# Nanobody substitutions against a DUF583 protein

The target is a DUF583-containing protein from Desulfobacterales.

Target sequence: MAKKTQPLSIIDQGLIIRGNIECDGELIIKGQVFGNIKAETLVIADTGIVESDCEVKNIIIGGDYNGNLTANGIMKILSTGKCSGKVLCQDMVVENGSTLNASVDCSLTD

Starting nanobody, numbered sequentially along the chain: DVQLVESGGGLVQPGGSLRLSCAASESYIRGKMMAWYRQGPGEQRELVAVISADGGTAYADSVKGRFTISRDNAKNMVYLLMSNLRPEDTAVYYCNRGLKGPWGQGTQVTVSS

Folding the sequences together gives this model.
Amino acid sequence: MAKKTQPLSIIDQGLIIRGNIECDGELIIKGQVFGNIKAETLVIADTGIVESDCEVKNIIIGGDYNGNLTANGIMKILSTGKCSGKVLCQDMVVENGSTLNASVDCSLTD
Amino acid sequence: DVQLVESGGGLVQPGGSLRLSCAASESYIRGKMMAWYRQGPGEQRELVAVISADGGTAYADSVKGRFTISRDNAKNMVYLLMSNLRPEDTAVYYCNRGLKGPWGQGTQVTVSS
């Protein structure tokens, strides 16, 4: 079965994006994103601020996230991460020091 | 069949401490994150703390630094140690695996002077 090449996109510190982002690979956010994100893997760096509705497979939250998040695979909140809003996932892993002010729905398990 | 039983609530003065317990069936808790929620009078249920299967913890801002969630996987127990309690912590506290029901009866915590 053919696999896609995993492109890597980086929104660096100082960039502010308002709108819709659709990435078919990995997206690293060090800057600010407001709107909607669809990606396979989303990484919010410790400097990143994301206020978006997100549909992802995998997410690592090291910065500030607020919104409606659907994570169909791995979800992890790093010690520097802050997650608010609503989360639909299968499970999550958190590191000590992280903050979670979200409703969490793990309805994807039998 | 009961999957979760919350206990340890009670009446306490401001500044006091309580330790809540959640007894869970092995099949419900094994390998999964667990969480404490609370619901005050006339309020919506809100997240308090989570603990992942490997023992990592996260807290709501309102309780960070005052509450400690822990788990004992050998005993299928989840705990919430509440310190420096305030009247606004008055609520029924629930243990669950996120929002997936059904919810247990919870355990009442009342903080009053």

Nothing here was measured in a lab: the structures are computed, and every effect is a prediction drawn from them.

## Round 1: threonine 57 to arginine

Predicted affinity for the threonine 57 to arginine variant goes up. In the binder's CDR2, Thr57 hydrogen bonds to target Asn96 through both backbone and side chain, and arginine keeps only the backbone bond.

The gains lie elsewhere. Binder Leu47 now rests against target Val104, and binder Arg97 forms a backbone-to-backbone bond with target Cys106. Meanwhile, binder Leu99 gives up its contact with target Ser103 and its backbone bond to Val104. The benefit may come from this resettling, since the arginine adds no contact itself. This variant becomes the reference.

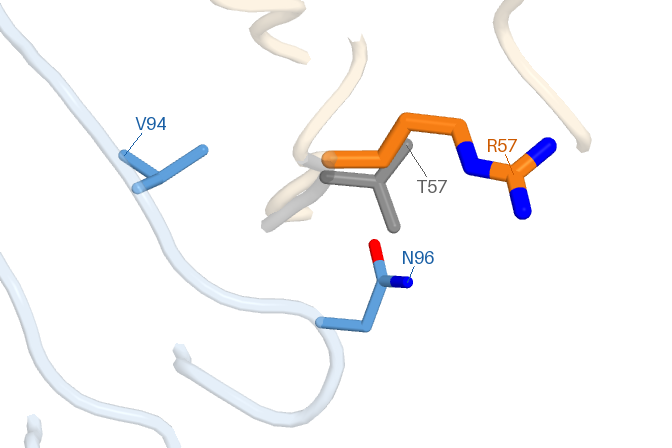
Threonine 57 to arginine near target Val94 and Asn96, with the old side chain gray, the new one orange and the target's residues blue. Throughout, dashed lines are the polar contacts of just the one model drawn; the text goes by what most predictions agree on, which may be fewer bonds.

## Round 2: leucine 99 to glutamine

Leucine 99 to glutamine is called as no real difference in predicted binding. The binder's Leu99, in CDR3, lies against target Val104 and Asp105, whereas glutamine pairs its backbone with Val104. The binder's Leu47 contact with target Val104 and its Arg97 bond to target Cys106 both disappear. The new bond may offset those losses, and the reference stays.

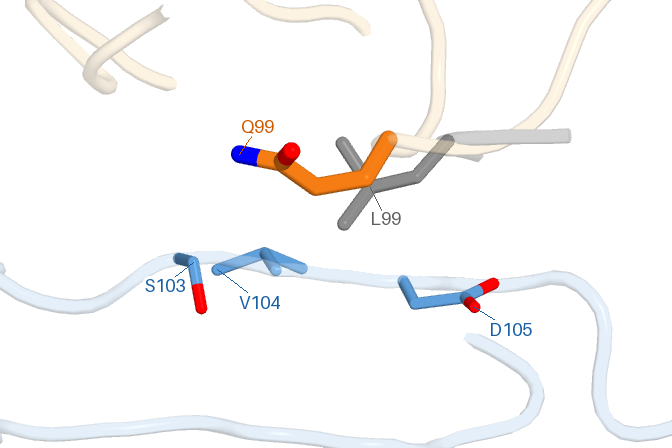
Leucine 99 to glutamine beside target Ser103, Val104 and Asp105.

## Round 3: leucine 99 to phenylalanine

Leucine 99 to phenylalanine likely disfavors complex formation. The ring leans on target Ser103, and the backbone bonds to Val104. The same Leu47 and Arg97 contacts go as with glutamine, but now the binder's framework Tyr37 also loses its hydrogen bond to the target's Val104 backbone. That extra loss may be why a rigid ring fares worse than either flexible side chain.

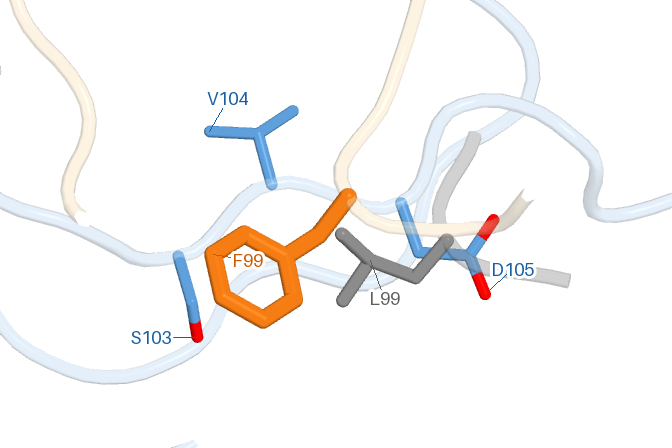
Leucine 99 to phenylalanine with target Ser103, Val104 and Asp105.

## Round 4: methionine 33 to leucine

After methionine 33 to leucine, the binder is predicted to bind more loosely. Met33, in CDR1, bonds through its backbone to target Asp91 and nestles against target Met92 and Cys106. Leucine keeps the Asp91 and Met92 contacts but misses Cys106, plausibly because it is shorter and branched. Binder Leu47, Arg97 and Leu99 also revert to roughly their starting arrangement.

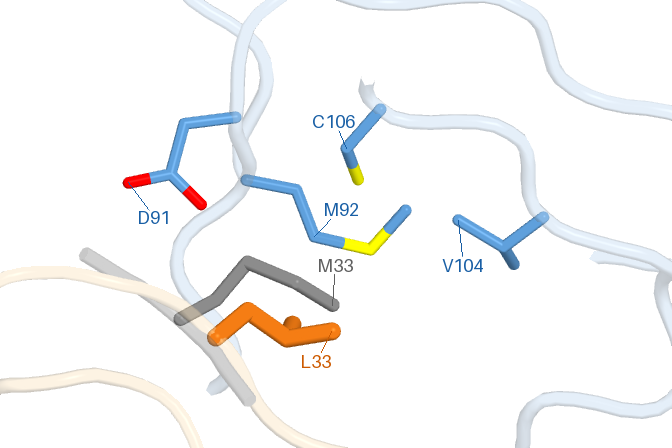
Methionine 33 to leucine among target Asp91, Met92, Val104 and Cys106.

## Round 5: aspartate 54 to glutamate

Aspartate 54 to glutamate leaves the binder's predicted potency about where it was. Asp54, in CDR2, only grazes target Val93 and Val94, and glutamate grazes just Val93. A slightly longer side chain with the same charge seems to matter little at this rim position, so the reference is unchanged.

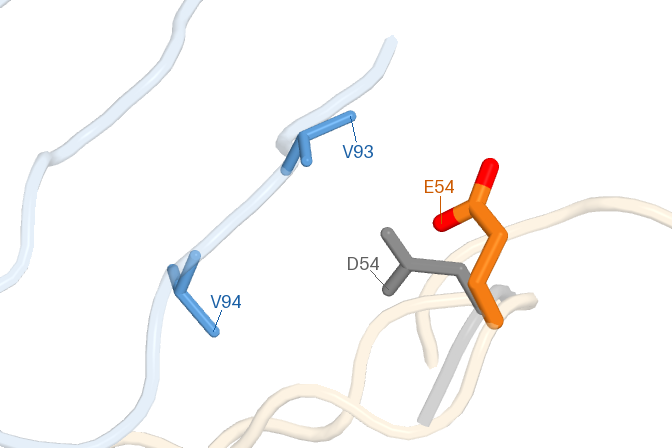
Aspartate 54 to glutamate next to target Val93 and Val94.

## Round 6: glycine 56 to serine

Predicted affinity for the glycine 56 to serine variant drops sharply. Gly56, in CDR2, makes only glancing contact with target Val94 and Asn96, yet with serine the complex cannot be modelled reliably. Glycine permits backbone angles that other residues resist, so it may be shaping the CDR2 turn.

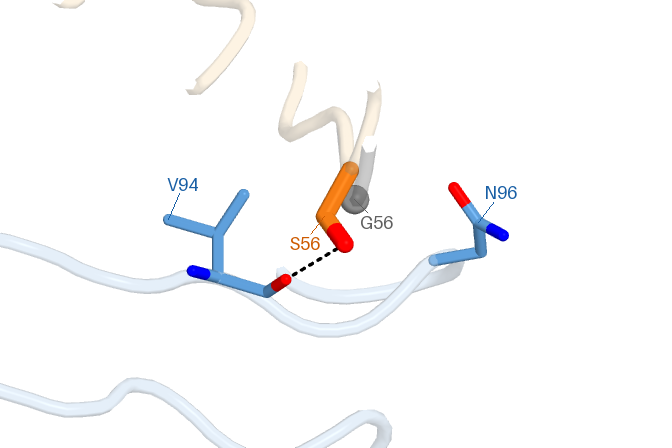
Glycine 56 to serine near target Val94 and Asn96.

## Round 7: methionine 33 to tyrosine

Methionine 33 to tyrosine gets a predicted call of much worse. Tyrosine presses against target Asp91 and Met92 but lacks methionine's backbone bond to Asp91 and its contact with Cys106. Binder Leu47 and Arg97 also let go of target Val104 and Cys106, respectively. A stiff ring with a polar tip seems poorly suited to this largely nonpolar spot.

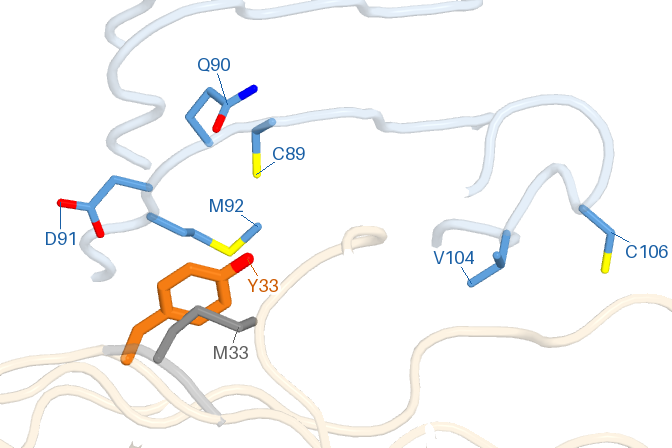
Methionine 33 to tyrosine amid target residues including Asp91, Met92, Val104 and Cys106.

## Round 8: glycine 98 to alanine

Glycine 98 to alanine is expected to disfavor complex formation strongly. The binder's Gly98, in CDR3, skims target Asp105, Cys106 and Ser107, while alanine skims only Cys106. Next door, binder Arg97 loses its backbone bond to Cys106. Even a methyl group may be enough to keep CDR3 from lying close along the target.

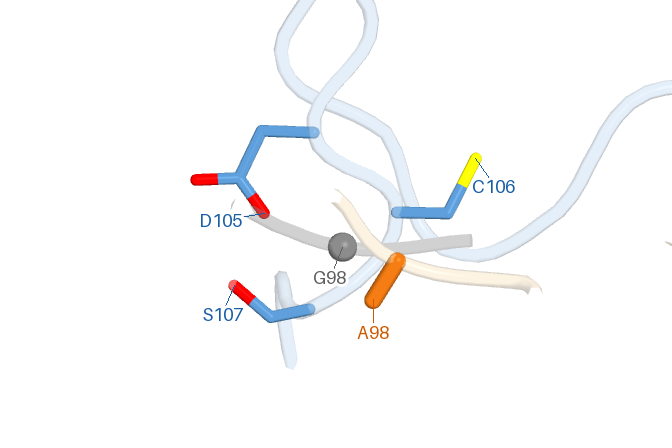
Glycine 98 to alanine alongside target Asp105, Cys106 and Ser107.

## Round 9: serine 52 to arginine

After serine 52 to arginine, the binder likely binds far more loosely. Ser52, in CDR2, sits against target Val93 and hydrogen bonds to the backbone of Val94. The variant has no dependable modelled placement. A small hydroxyl group can tuck against a strand's backbone, where a long, charged side chain probably has no room.

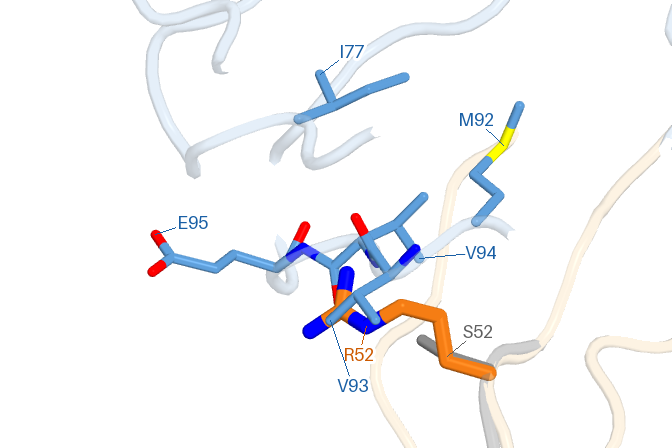
Serine 52 to arginine, laid onto the reference pose, with target Ile77 and Met92 through Glu95.

## Round 10: lysine 32 to asparagine

Lysine 32 to asparagine renders the binder much less potent in the prediction. Lys32, in CDR1, only brushes target Asp91, and with asparagine no trustworthy complex emerges. So light a contact does not explain the result, although losing a positive charge near the acidic Asp91 could contribute.

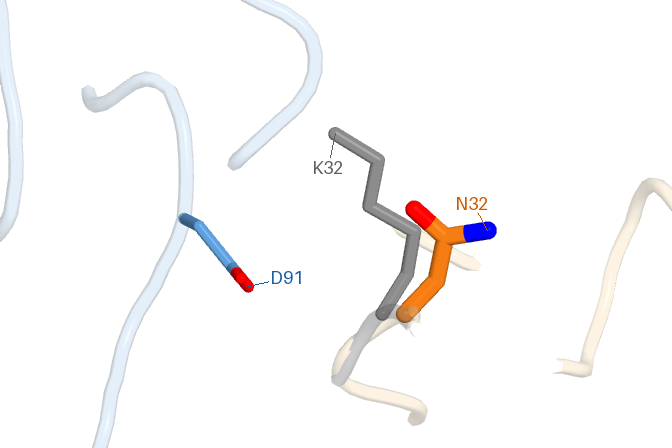
Lysine 32 to asparagine, laid onto the reference pose, near target Asp91.

## Round 11: alanine 58 to leucine

Predicted affinity for the alanine 58 to leucine variant falls steeply. The methyl group of Ala58, in CDR2, fits against target Val94 and Ser98, and leucine leaves the binding geometry uncertain. The neighboring binder residue, Tyr59, pairs its backbone with target Leu100, so added bulk here may hold the two strands apart.

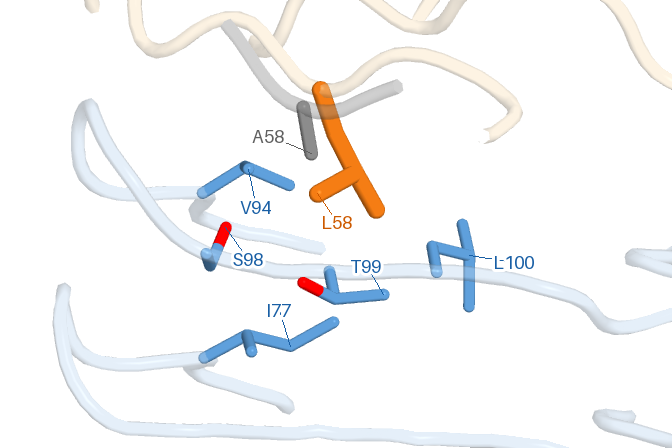
Alanine 58 to leucine with target Ile77, Val94, Ser98, Thr99 and Leu100.

## Round 12: glycine 98 to asparagine

For glycine 98 to asparagine, the computed call is much worse. Asparagine lightly touches target Asp91 and Cys106, and binder Lys100 gains a contact with target Ser107. However, binder Met33 loses its hold on target Asp91 and Cys106, and binder Leu47 leaves target Val104. Alanine and asparagine disturb different contacts, but both suggest that this position has little room for a side chain.

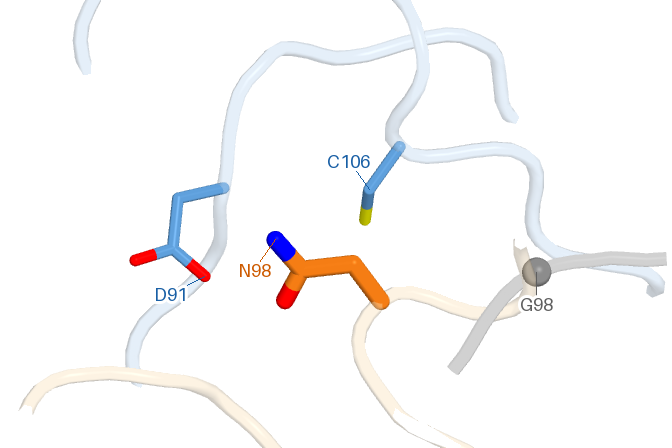
Glycine 98 to asparagine, with the reference binder laid onto the new pose, near target Asp91 and Cys106.

## Round 13: arginine 97 to alanine

Arginine 97 to alanine likely disfavors complex formation by a wide margin. Arg97, in CDR3, bonds backbone to backbone with target Cys106. Alanine could in principle do the same, yet the variant finds no convincing position on the target. The contacts do not account for this, though the arginine side chain may support the loop's shape.

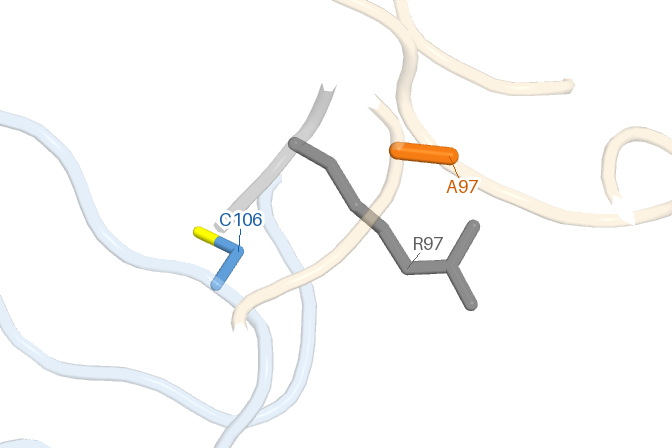
Arginine 97 to alanine, laid onto the reference pose, beside target Cys106.

## Round 14: aspartate 54 to tyrosine

After aspartate 54 to tyrosine, the binder is expected to bind much more loosely. Aspartate's faint contact with target Val93 and Val94 gives way to a complex that cannot be placed with confidence. Since glutamate is tolerated, the cause may be the ring's bulk or the missing negative charge.

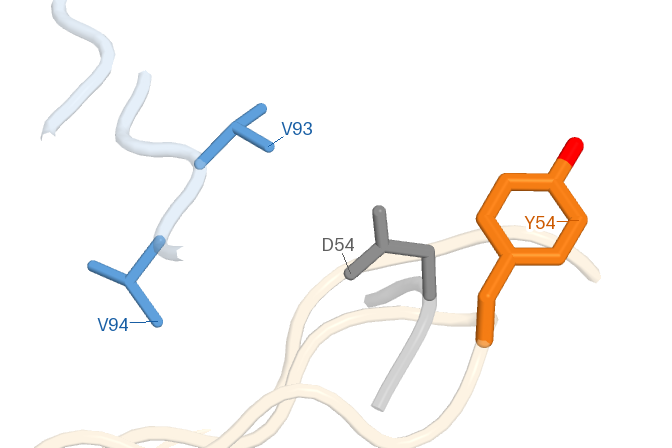
Aspartate 54 to tyrosine next to target Val93 and Val94.

## Round 15: lysine 32 to tyrosine

Lysine 32 to tyrosine makes the binder far less potent as modelled. As with asparagine, lysine's slight contact with target Asp91 is replaced by an unreliable pose. Two very different neutral residues give the same result, which hints at a role for lysine's charge or for its effect on CDR1 shape.

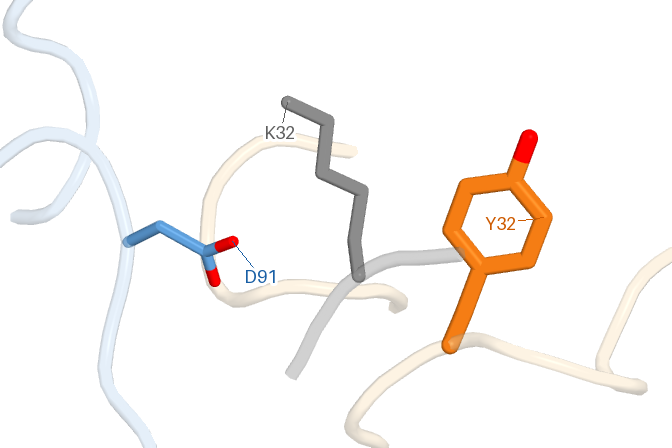
Lysine 32 to tyrosine near target Asp91.

## Round 16: serine 52 to valine

Predicted affinity for the serine 52 to valine variant goes down a long way, and no well-defined complex results. Valine might seem a good match for target Val93, but it is branched and cannot replace serine's hydrogen bond to the Val94 backbone. Together with arginine, this suggests that the site needs a side chain both small and polar.

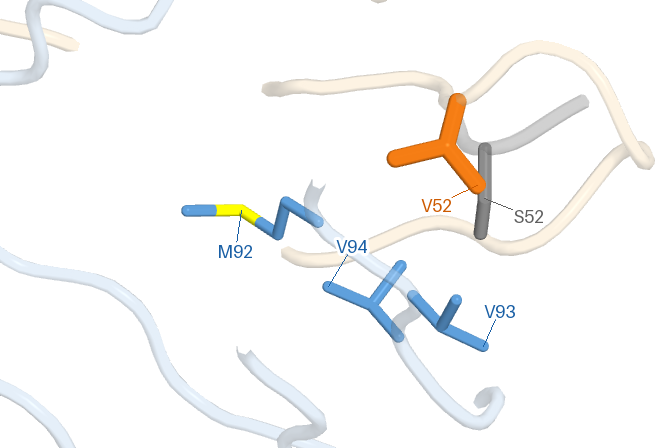
Serine 52 to valine against target Met92, Val93 and Val94.

## Round 17: methionine 33 to phenylalanine

Methionine 33 to phenylalanine is called worse for predicted binding. The ring keeps the backbone bond to target Asp91 and lies against Asp91, Met92, Val104 and Cys106, a broader footprint than methionine's. Yet binder Leu47, Arg97 and Leu99 shift just as they do in the leucine variant.

Reaching Cys106 is therefore not enough. Methionine's flexibility may let it fill this site without displacing its neighbors, and tyrosine's larger penalty may reflect its hydroxyl group.

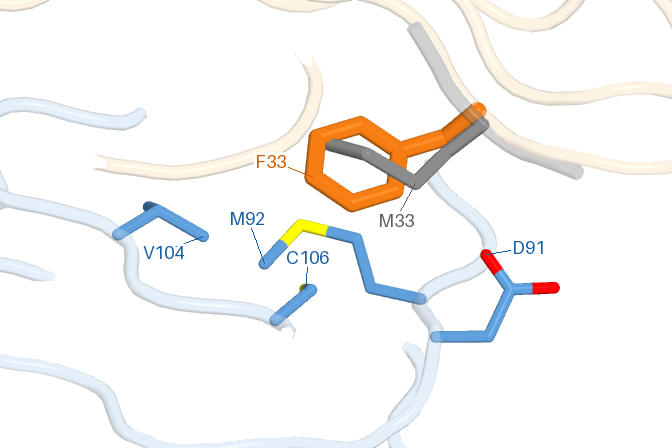
Methionine 33 to phenylalanine among target Asp91, Met92, Val104 and Cys106.

## Round 18: alanine 58 to glycine

Alanine 58 to glycine likely favors complex formation. Alanine's snug contact with target Val94 and Ser98 becomes a light touch on Val94, Ser98 and Leu100. Binder Val50 leaves target Leu100 and lies against Val94, while binder Tyr59 now pairs its backbone with target Ser98 as well as Leu100.

Removing the methyl group may let the backbones settle closer, which also fits leucine's large penalty here. This variant, which retains Arg57, becomes the reference.

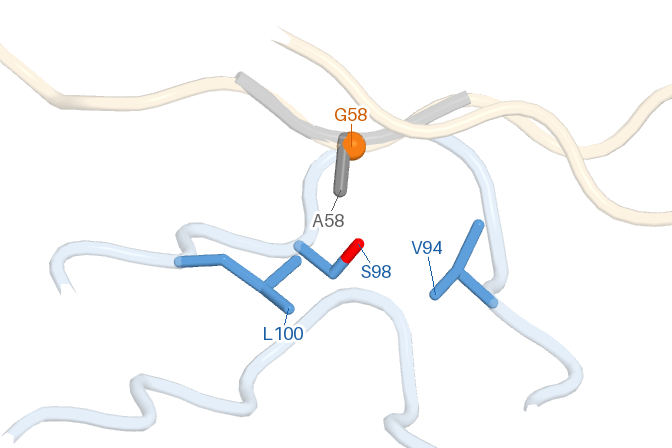
Alanine 58 to glycine beside target Val94, Ser98 and Leu100.

## Round 19: serine 52 to aspartate

After serine 52 to aspartate, the new reference likely binds far more loosely, with no credible pose. Serine probably donates its hydrogen bond to the target's Val94 backbone. Aspartate normally cannot donate, and it would put a charge against the nonpolar target Val93. As with arginine and valine, the compact, neutral hydroxyl appears hard to replace.

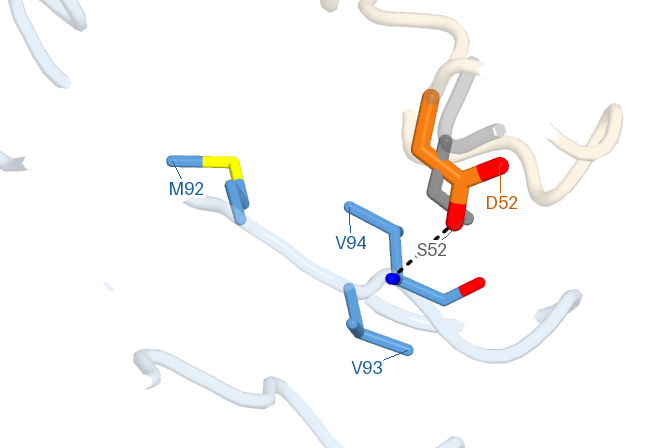
Serine 52 to aspartate against target Met92, Val93 and Val94.

## What this target wants from a binder

The best design carries threonine 57 to arginine and alanine 58 to glycine. It is predicted to bind far better than the starting nanobody, with a confidently modelled interface.

Final sequence: DVQLVESGGGLVQPGGSLRLSCAASESYIRGKMMAWYRQGPGEQRELVAVISADGGRGYADSVKGRFTISRDNAKNMVYLLMSNLRPEDTAVYYCNRGLKGPWGQGTQVTVSS

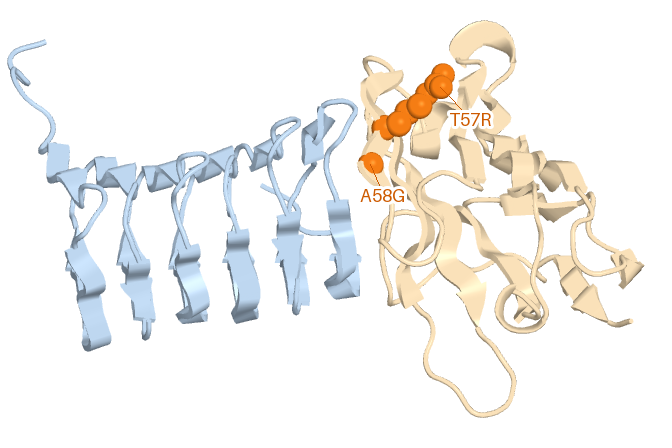
The whole final complex, with the target pale blue, the binder pale orange and the side chains that differ from the start as orange spheres.

The predictions favor a binder that follows the target's strands and loops from Asp91 to Cys106, making hydrogen bonds that mostly involve backbone. Binder Met33 bonds to target Asp91, Ser52 to Val94, Arg57 to Asn96, Tyr59 to Ser98 and Leu100, Leu99 to Asp105, and Arg97 to Cys106. The binder's framework takes part too: Tyr37 bonds to target Val104, Asp61 to Asn101, and Lys64 to Gly97 and Thr99. Binder Met33, Leu47, Val50 and Leu99 cover the target's nonpolar Met92, Val94, Leu100 and Val104.

Among the side chains tried on the binder, the predictions favor glycine at 56, 58 and 98, the small hydroxyl of serine at 52, and flexible methionine at 33. They also favor lysine at 32 and arginine at 57 and 97, though the contacts do not show why. Position 54 accepts either acidic residue, and position 99 accepts leucine or glutamine.

The predictions disfavor added bulk where the backbones run close, and aromatic rings at 32, 33, 54 and 99. Lightly contacting positions also deserve caution, since substitutions at Lys32, Gly56 and Gly98 all carry large predicted penalties.